# Minibinder edits against a Venturia MYND-type domain-containing protein

The target is a MYND-type domain-containing protein from Venturia, possibly a single domain of it.

Target sequence: MAPIRTFDLVLPQGEQGTRALTCALGTLGPNAWFLIRISPPLDQDDAREYSSIAALAVADENPAPSANGNPIFALKNYSENKGYLELLESAGLIRHTGRTIPQGFVQLEMVEVAVPKEELIKICGGCGAWEEVEQPRFSRCKRCKSKNYCSQNCQKDDWKDHKGLCKEGMTEAEVSAAQQARERIVAQSALKDMGFRTIGSNR

Starting binder: DDEEEEAVLKALIKFVRTVILVQRLIRKMKKKGKPTKSQIRFLIFLLADNIDDFEFKMKEFEKNGGDVEEVLKELM

The predicted pose of the binder on its target:
Amino acid sequence: MAPIRTFDLVLPQGEQGTRALTCALGTLGPNAWFLIRISPPLDQDDAREYSSIAALAVADENPAPSANGNPIFALKNYSENKGYLELLESAGLIRHTGRTIPQGFVQLEMVEVAVPKEELIKICGGCGAWEEVEQPRFSRCKRCKSKNYCSQNCQKDDWKDHKGLCKEGMTEAEVSAAQQARERIVAQSALKDMGFRTIGSNR
Amino acid sequence: DDEEEEAVLKALIKFVRTVILVQRLIRKMKKKGKPTKSQIRFLIFLLADNIDDFEFKMKEFEKNGGDVEEVLKELM
């Protein structure tokens, strides 16, 4: 199993603007990409801390992979992520594709993931724990290969939720599209049930 | 106009999806035992990021003359 690839990055808008942070590229799925900071231990006996410092994907697009089979996503390169296209590309985490898509008042750059899939930091589909650099890599669902688990117990617990989306022979893109469709339906139903109360609306 | 309105609606739907995901993860973490700091921080980060993005899109929509309350009435 390949080790998790790490990068030393100086964030463009971080509070520590001149310090390099040790980071890894993480994913919750094809439309959910994160920059994960890996803190040094405070002393020799402390565990490292893993914190998400940027959400990189913003659109609900599910584009086909690149010709090399690498994932593509729409990069949030505005607000707190301003400057991330240049930073992440120069450090070798992503490649620009030259394509953009509109999302309202911004244009989103479509980027190709440049980190091999085996070297991404993964999240447990059962409990939401991130992998750790000094620990064994998570096991992957053998049927669809789109979910990772820290233990067999987490995989068993997740099966009731995952089995309707997990079919042998499906690509990661197909599994992601099915999951996204299910989640959209549930979200829309939840909004309808709540009667949605928003900013400036009270009873 | 229509693209900007759609961006606001998509951000809200994404936020609701995130809340549902967080609720599911909390239930699964409780089954496994006490969650770690990293797990809790990730859930908080997911919620905060989606709220911030929704607020950004609302503010940009209003800055351009849009009426956020009218757009939100159209959700079912």

Every structure and binding outcome here comes from computation, not experiment.

## 1. Positions 39, 46 and 56

The binder's helix 2 takes Q to W at position 39, L to M at 46 and F to M at 56. Q39 hydrogen-bonds to the target's C127 backbone, while L46 and F56 rest on target F34 and Y78. The mutant comes out far behind in the prediction. It has no reliable pose, so the cause is unresolved.

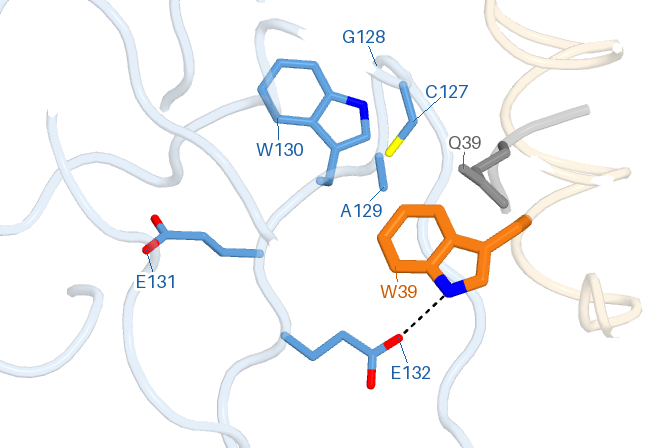
Q to W at position 39 near target C127, A129 and W130, with the old side chain gray, the new one orange and target residues blue. These views use one predicted model apiece and draw its polar contacts as dashes; the text follows the consensus of the predictions, so the two can differ.

## 2. Positions 28 and 42

The edits are K to E at position 28 (helix 1) and F to S at 42 (helix 2). K28 pairs with target D158 and D161; F42 lies against target F34, I123 and W130. Predicted binding is much weaker, with no dependable placement. Charge repulsion and lost hydrophobic contact are both plausible causes.

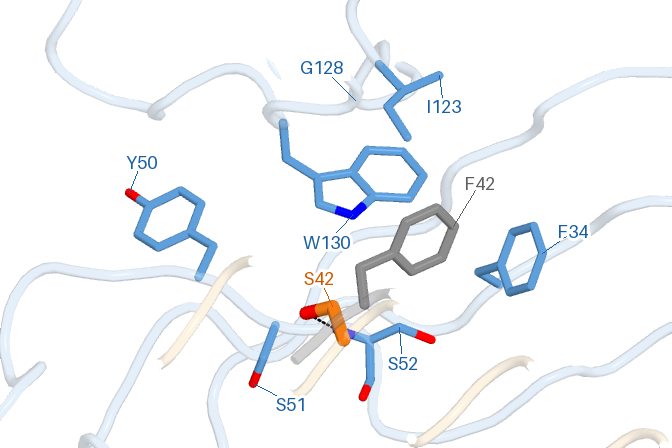
F to S at position 42, beside target F34, I123 and W130.

## 3. Positions 45 and 60

Helix 2 receives F to D at position 45 and E to V at 60. F45 covers target F34 and the S52–A55 strand; E60 touches target F105. Together they are predicted to weaken binding. V60 keeps its contact, but D45 only grazes target S52, suggesting that a short acid suits this largely nonpolar patch poorly.

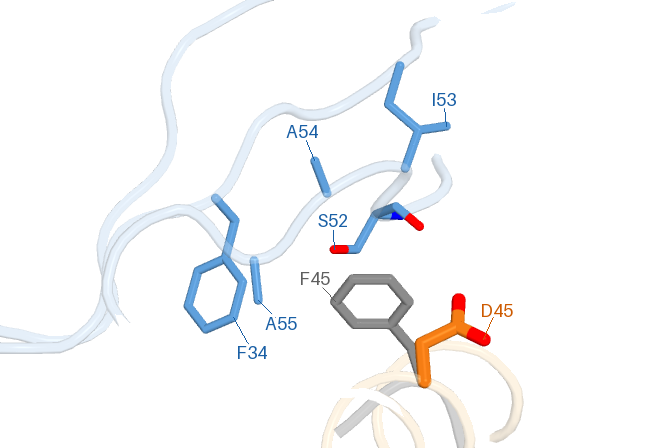
F to D at position 45, beside target F34 and S52–A55.

## 4. Positions 3 and 61

This mutant has E to R at position 3 and F to Y at 61. E3 skims target P102 and G104, and F61 skims target F105. The prediction is essentially unchanged. R3 settles against target P102 and Y61 stays marginal, so both positions look peripheral.

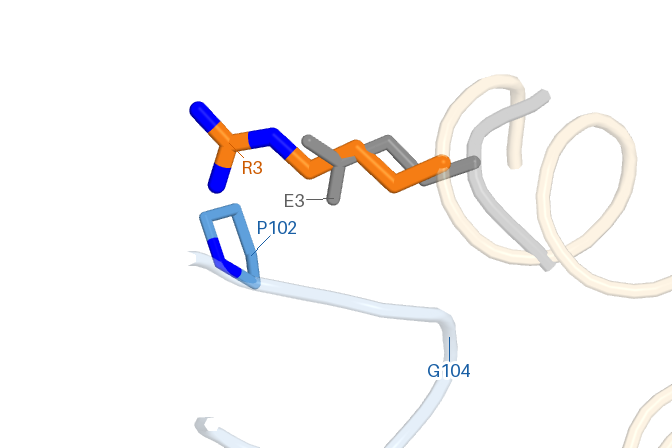
E to R at position 3, near target P102 and G104.

## 5. Positions 10, 49 and 52

The edits are K to R at position 10, D to S at 49 and D to N at 52. Only D49, in helix 2, has a steady partner, target K76, and it also sits near target E80. The mutant is predicted to bind more tightly and becomes the parent sequence. R10 forms a salt bridge with target E61, S49 brushes target A55, and N52 stays free. The new bridge or reduced repulsion from E80 could explain the gain.

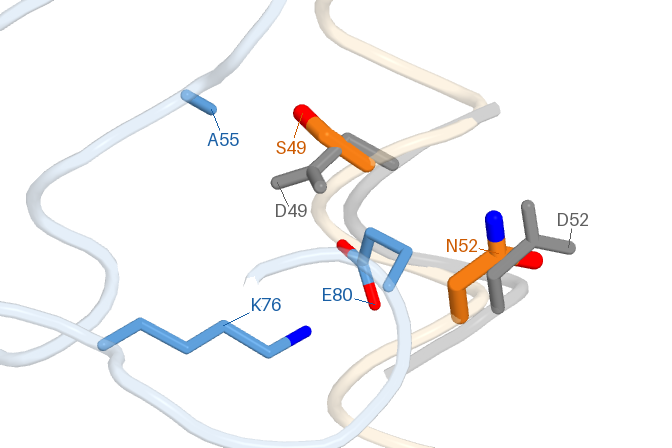
D to S at position 49 and D to N at 52, with target A55, K76 and E80.

## 6. Positions 4, 45 and 61

Here the binder takes E to Y at position 4, F to W at 45 and F to Y at 61. E4 touches target G104 and F105, F45 covers the target's S52–A55 strand and F34, and F61 is marginal. The combination is predicted to impair binding. Y4 and Y61 keep their predecessors' contacts, but W45 retains only target S52 and A54, perhaps because its larger ring fits poorly.

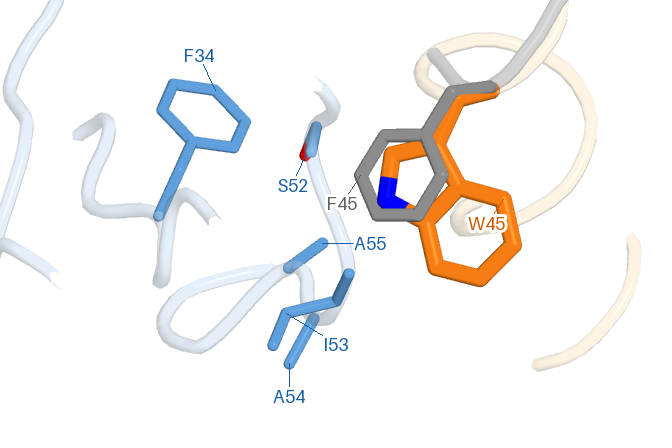
F to W at position 45, beside target F34 and S52–A55.

## 7. Positions 42, 57 and 60

Helix 2 takes F to E at position 42, K to Q at 57 and E to R at 60. F42 occupies the target's F34/I123/W130 patch, K57 hydrogen-bonds to target Y78 and Q103, and E60 meets target F105. Predicted binding weakens sharply, and no credible complex emerges. Putting a charge on that hydrophobic patch is a likely contributor.

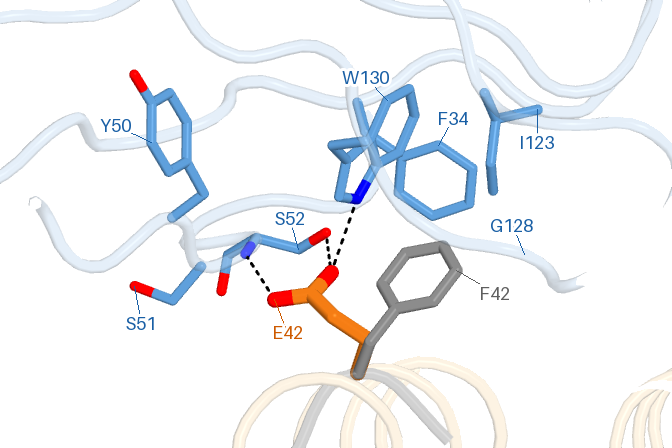
F to E at position 42, beside target F34, I123 and W130.

## 8. Positions 28 and 53

The edits are K to Y at position 28 and D to L at 53. K28 touches target G126, C127 and D157; D53, in helix 2, bonds with target K76 and Y78. This mutant falls far behind in the prediction, without a trustworthy pose. Bulk at 28 or lost polar bonds at 53 may be responsible.

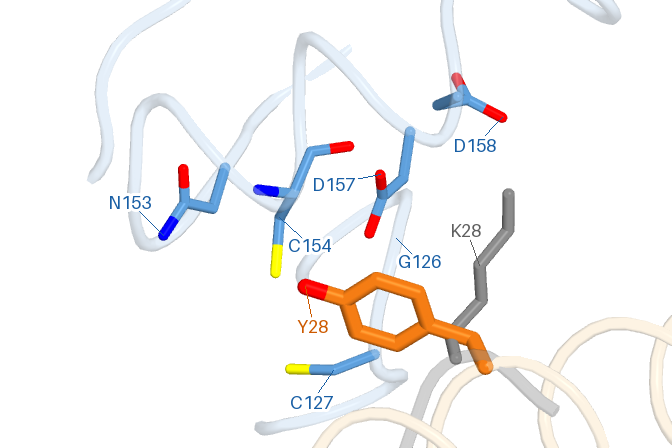
K to Y at position 28, near target G126, C127, D157 and D158.

## 9. Positions 4, 60 and 75

This mutant carries E to V at position 4, E to F at 60 and L to Y at 75. Both glutamates touch target F105, and L75, in helix 3, grazes target L191. It is predicted to bind more weakly. F60 adds target V106 and Y75 reaches target R197 and I199, while binder K14 loses its bridge to target D60. These contacts do not clearly explain the decline.

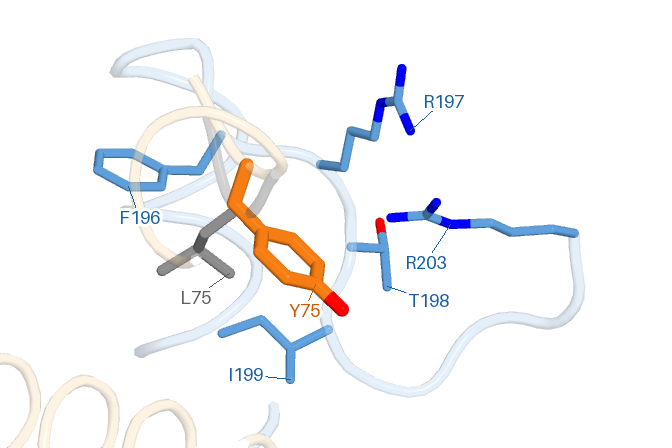
L to Y at position 75 near target R197 and I199, with the old binder overlaid on the new pose.

## 10. Positions 13, 45 and 56

The edits are I to F at position 13, F to L at 45 and F to S at 56. I13 touches target R184, F45 the target's strand patch, and F56 target Y78, S79 and V106. They are predicted to impair binding severely. F13 spreads along the target helix and L45 keeps much of the strand, but S56 touches nothing steadily. The missing ring at 56 is a reasonable suspect.

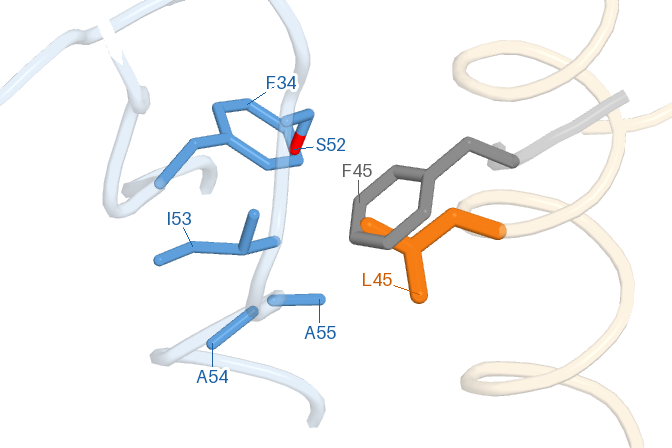
F to L at position 45, beside target F34 and S52–A55.

## 11. Positions 17 and 39

The binder takes R to K at position 17 and Q to E at 39. R17, in helix 1, pairs with target D60 and E183; Q39 now only skims target C127 and A129. The mutant comes out level in the prediction. K17 keeps the D60 bridge and hydrogen-bonds to target Q180, probably standing in adequately, while E39 gives up little.

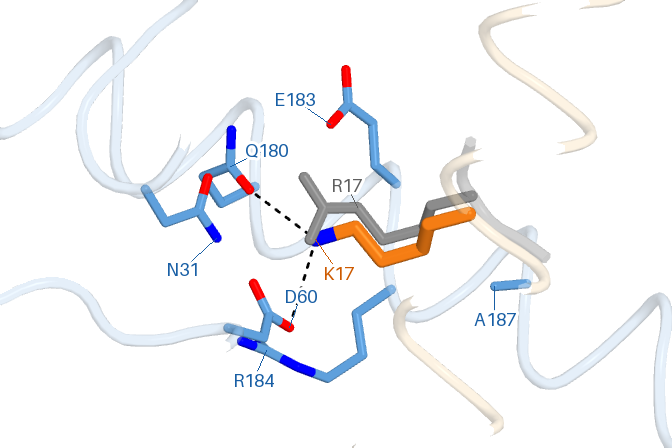
R to K at position 17, near target D60, Q180, E183 and A187.

## 12. Positions 16, 42 and 45

The edits are V to D at position 16, F to M at 42 and F to R at 45. V16, in helix 1, rests on target A187 and L191; the phenylalanines flank target F34. Much weaker binding is predicted. D16 loses both partners, M42 loses target I123, and R45 hydrogen-bonds to the backbone of target S52 and I53. Those bonds seem unable to offset adding charges to nonpolar sites.

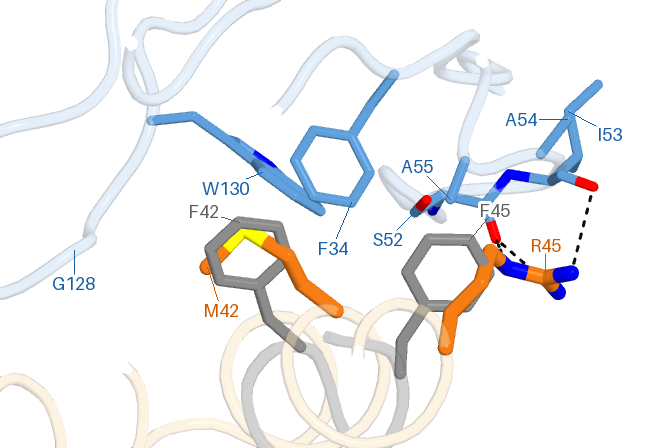
F to R at position 45 and F to M at 42, with target F34, S52–A55 and W130.

## 13. Positions 4, 14 and 29

This mutant has E to D at position 4, K to R at 14 and M to I at 29. E4 touches target G104 and F105, K14 bonds with target V58 and D60, and M29 brushes target C127. Predicted binding holds steady. D4 keeps F105, I29 settles on C127, and R14 adds backbone bonds to target A57 and A59. Extra bonds along this loop appear to be worth little.

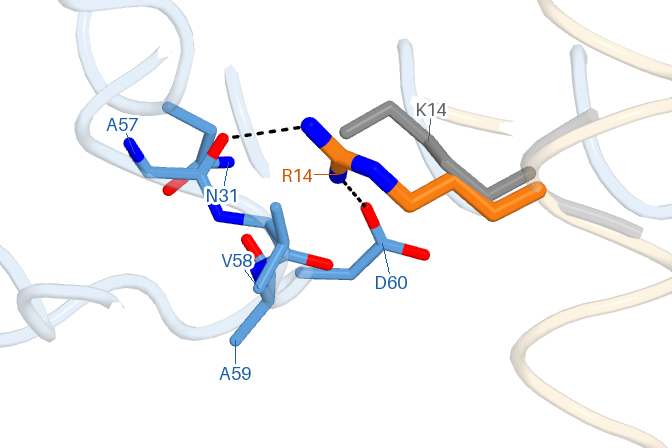
K to R at position 14, beside target A57–D60.

## 14. Positions 14 and 45

The edits are K to D at position 14 and F to L at 45. K14 holds the target's V58 backbone and D60; F45 spans target F34 and S52–A55. The pair is predicted to strengthen binding and becomes the parent sequence. D14 switches to a salt bridge with target R184, while L45 covers the strand without F34. Either edit could drive the gain, and leucine now looks an unlikely sole cause of mutant 10's decline.

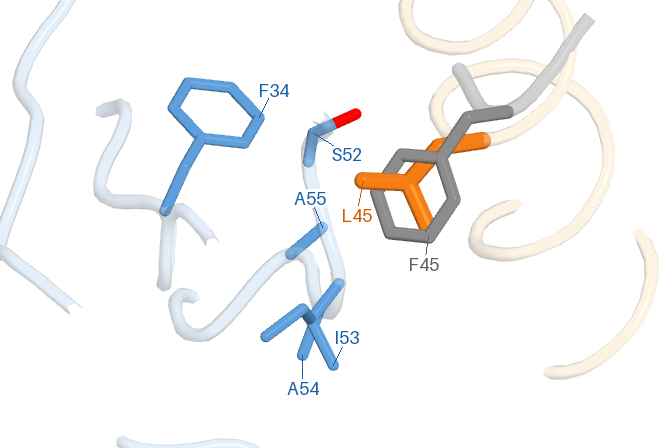
F to L at position 45, beside target F34 and S52–A55.

## 15. Positions 3 and 42

The binder takes E to A at position 3 and F to Y at 42. E3 grazes target G104; F42 sits against target F34, I123 and W130. The mutant comes out behind in the prediction. Both new residues keep those contacts, though binder K28 loses its bridge to target D157. With position 3 so peripheral, the added hydroxyl on a hydrophobic patch is the likelier cost.

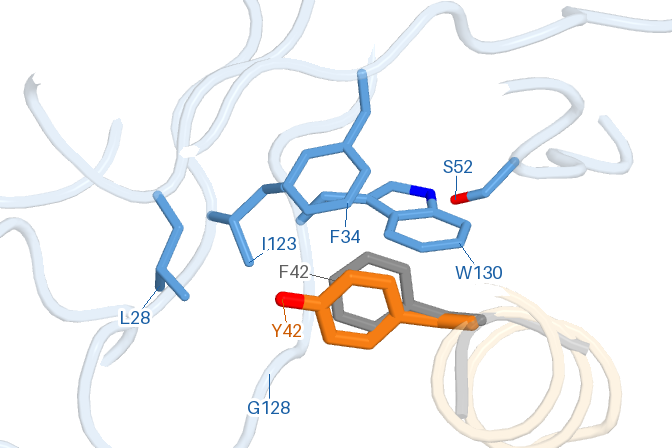
F to Y at position 42, beside target F34, I123 and W130.

## 16. Positions 17, 28 and 36

The edits are R to I at position 17, K to Q at 28 and T to K at 36. R17 pairs with target E183, K28 with target D157, and loop residue T36 is free. The prediction barely moves. I17 rests on target E183 and A187, Q28 hydrogen-bonds to D157, and K36 pairs with target E132. Positive charge at 17 and 28 seems dispensable, though the new bridge may compensate.

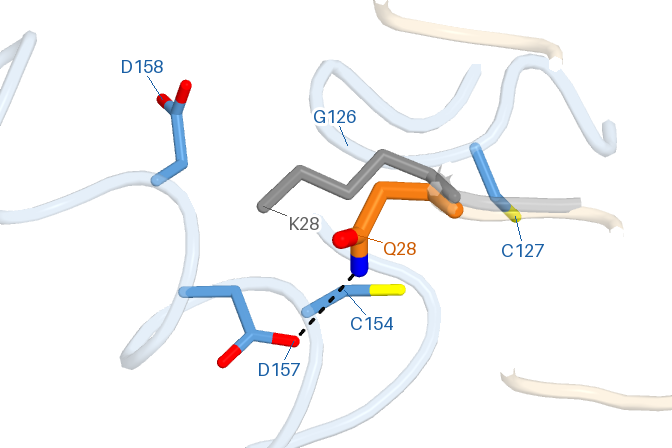
K to Q at position 28, near target G126, C127 and D157.

## 17. Positions 10, 39 and 46

This mutant carries R to E at position 10, Q to I at 39 and L to Y at 46. R10 now lies against the like-charged target R184, Q39 skims target C127 and A129, and L46 touches target F34. It is predicted to bind far more weakly. E10 pairs with R184, I39 meets A129 and Y46 adds target L28, while binder E4 and A7 lose their earlier partners. Tyrosine's bulk may shift the binder, but the cause is uncertain.

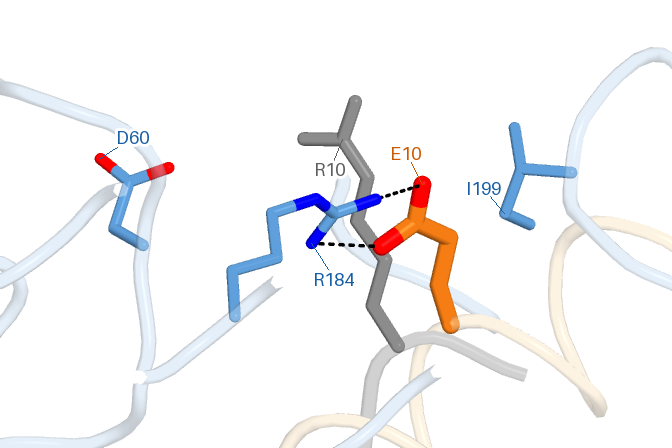
R to E at position 10, near target D60, R184 and I199.

## 18. Positions 53, 61 and 75

The edits are D to F at position 53, F to A at 61 and L to M at 75. D53 hydrogen-bonds to target Y78, while F61 and L75 make little or no contact. The mutant lands far behind in the prediction and cannot be placed reliably. As in mutant 8, a hydrophobic replacement for D53 is a likely culprit.

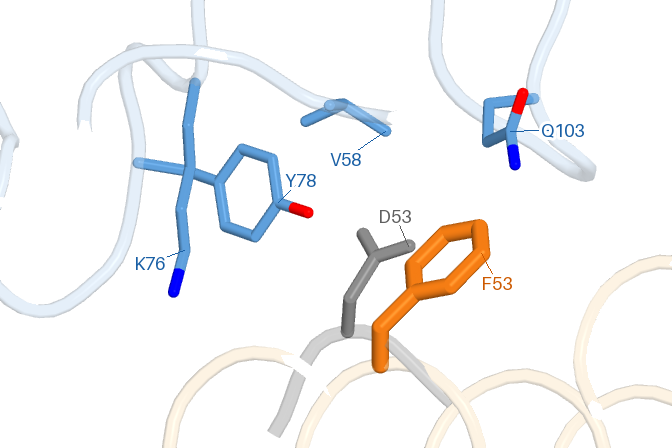
D to F at position 53, near target V58, K76, Y78 and Q103.

## What this target wants

Mutant 14 is the best design, combining its edits with those of mutant 5. It comes out far ahead of the start in the prediction, with a confidently modelled interface.

Final binder: DDEEEEAVLRALIDFVRTVILVQRLIRKMKKKGKPTKSQIRFLILLLASNINDFEFKMKEFEKNGGDVEEVLKELM

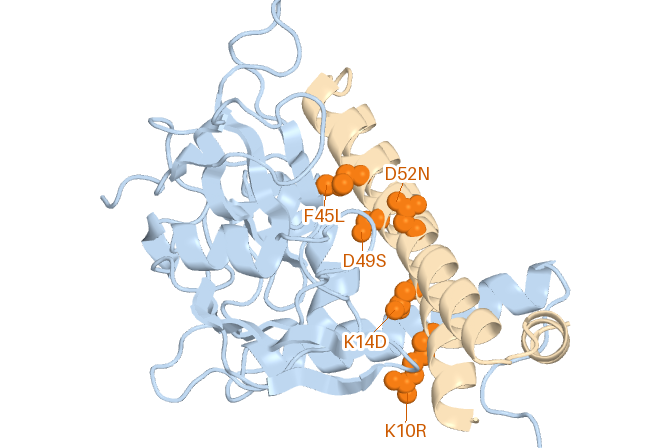
The final complex, with the target pale blue, the binder pale orange and side chains that differ from the start as orange spheres.

Every mutant combines edits, so individual preferences are inferences. On binder helix 2, the predictions favor F42 against target F34, I123 and W130, leucine or phenylalanine at 45 over target S52–A55, and L46 on target F34. They also favor D53 bonding to target Y78, F56 beside that ring, and a small neutral residue at 49 near target E80.

On helix 1, they favor nonpolar V16 against target A187 and L191, an acid at 14 facing target R184, and lysine or glutamine at 28 near target D157. Positions 3 and 17 appear tolerant.

The predictions argue against replacing F42, even with tyrosine, and against charge at 16 or 45, tryptophan at 45, tyrosine at 46, hydrophobic residues at 53 and losing the ring at 56. Added peripheral contacts do not appear to make up for disturbing these sites.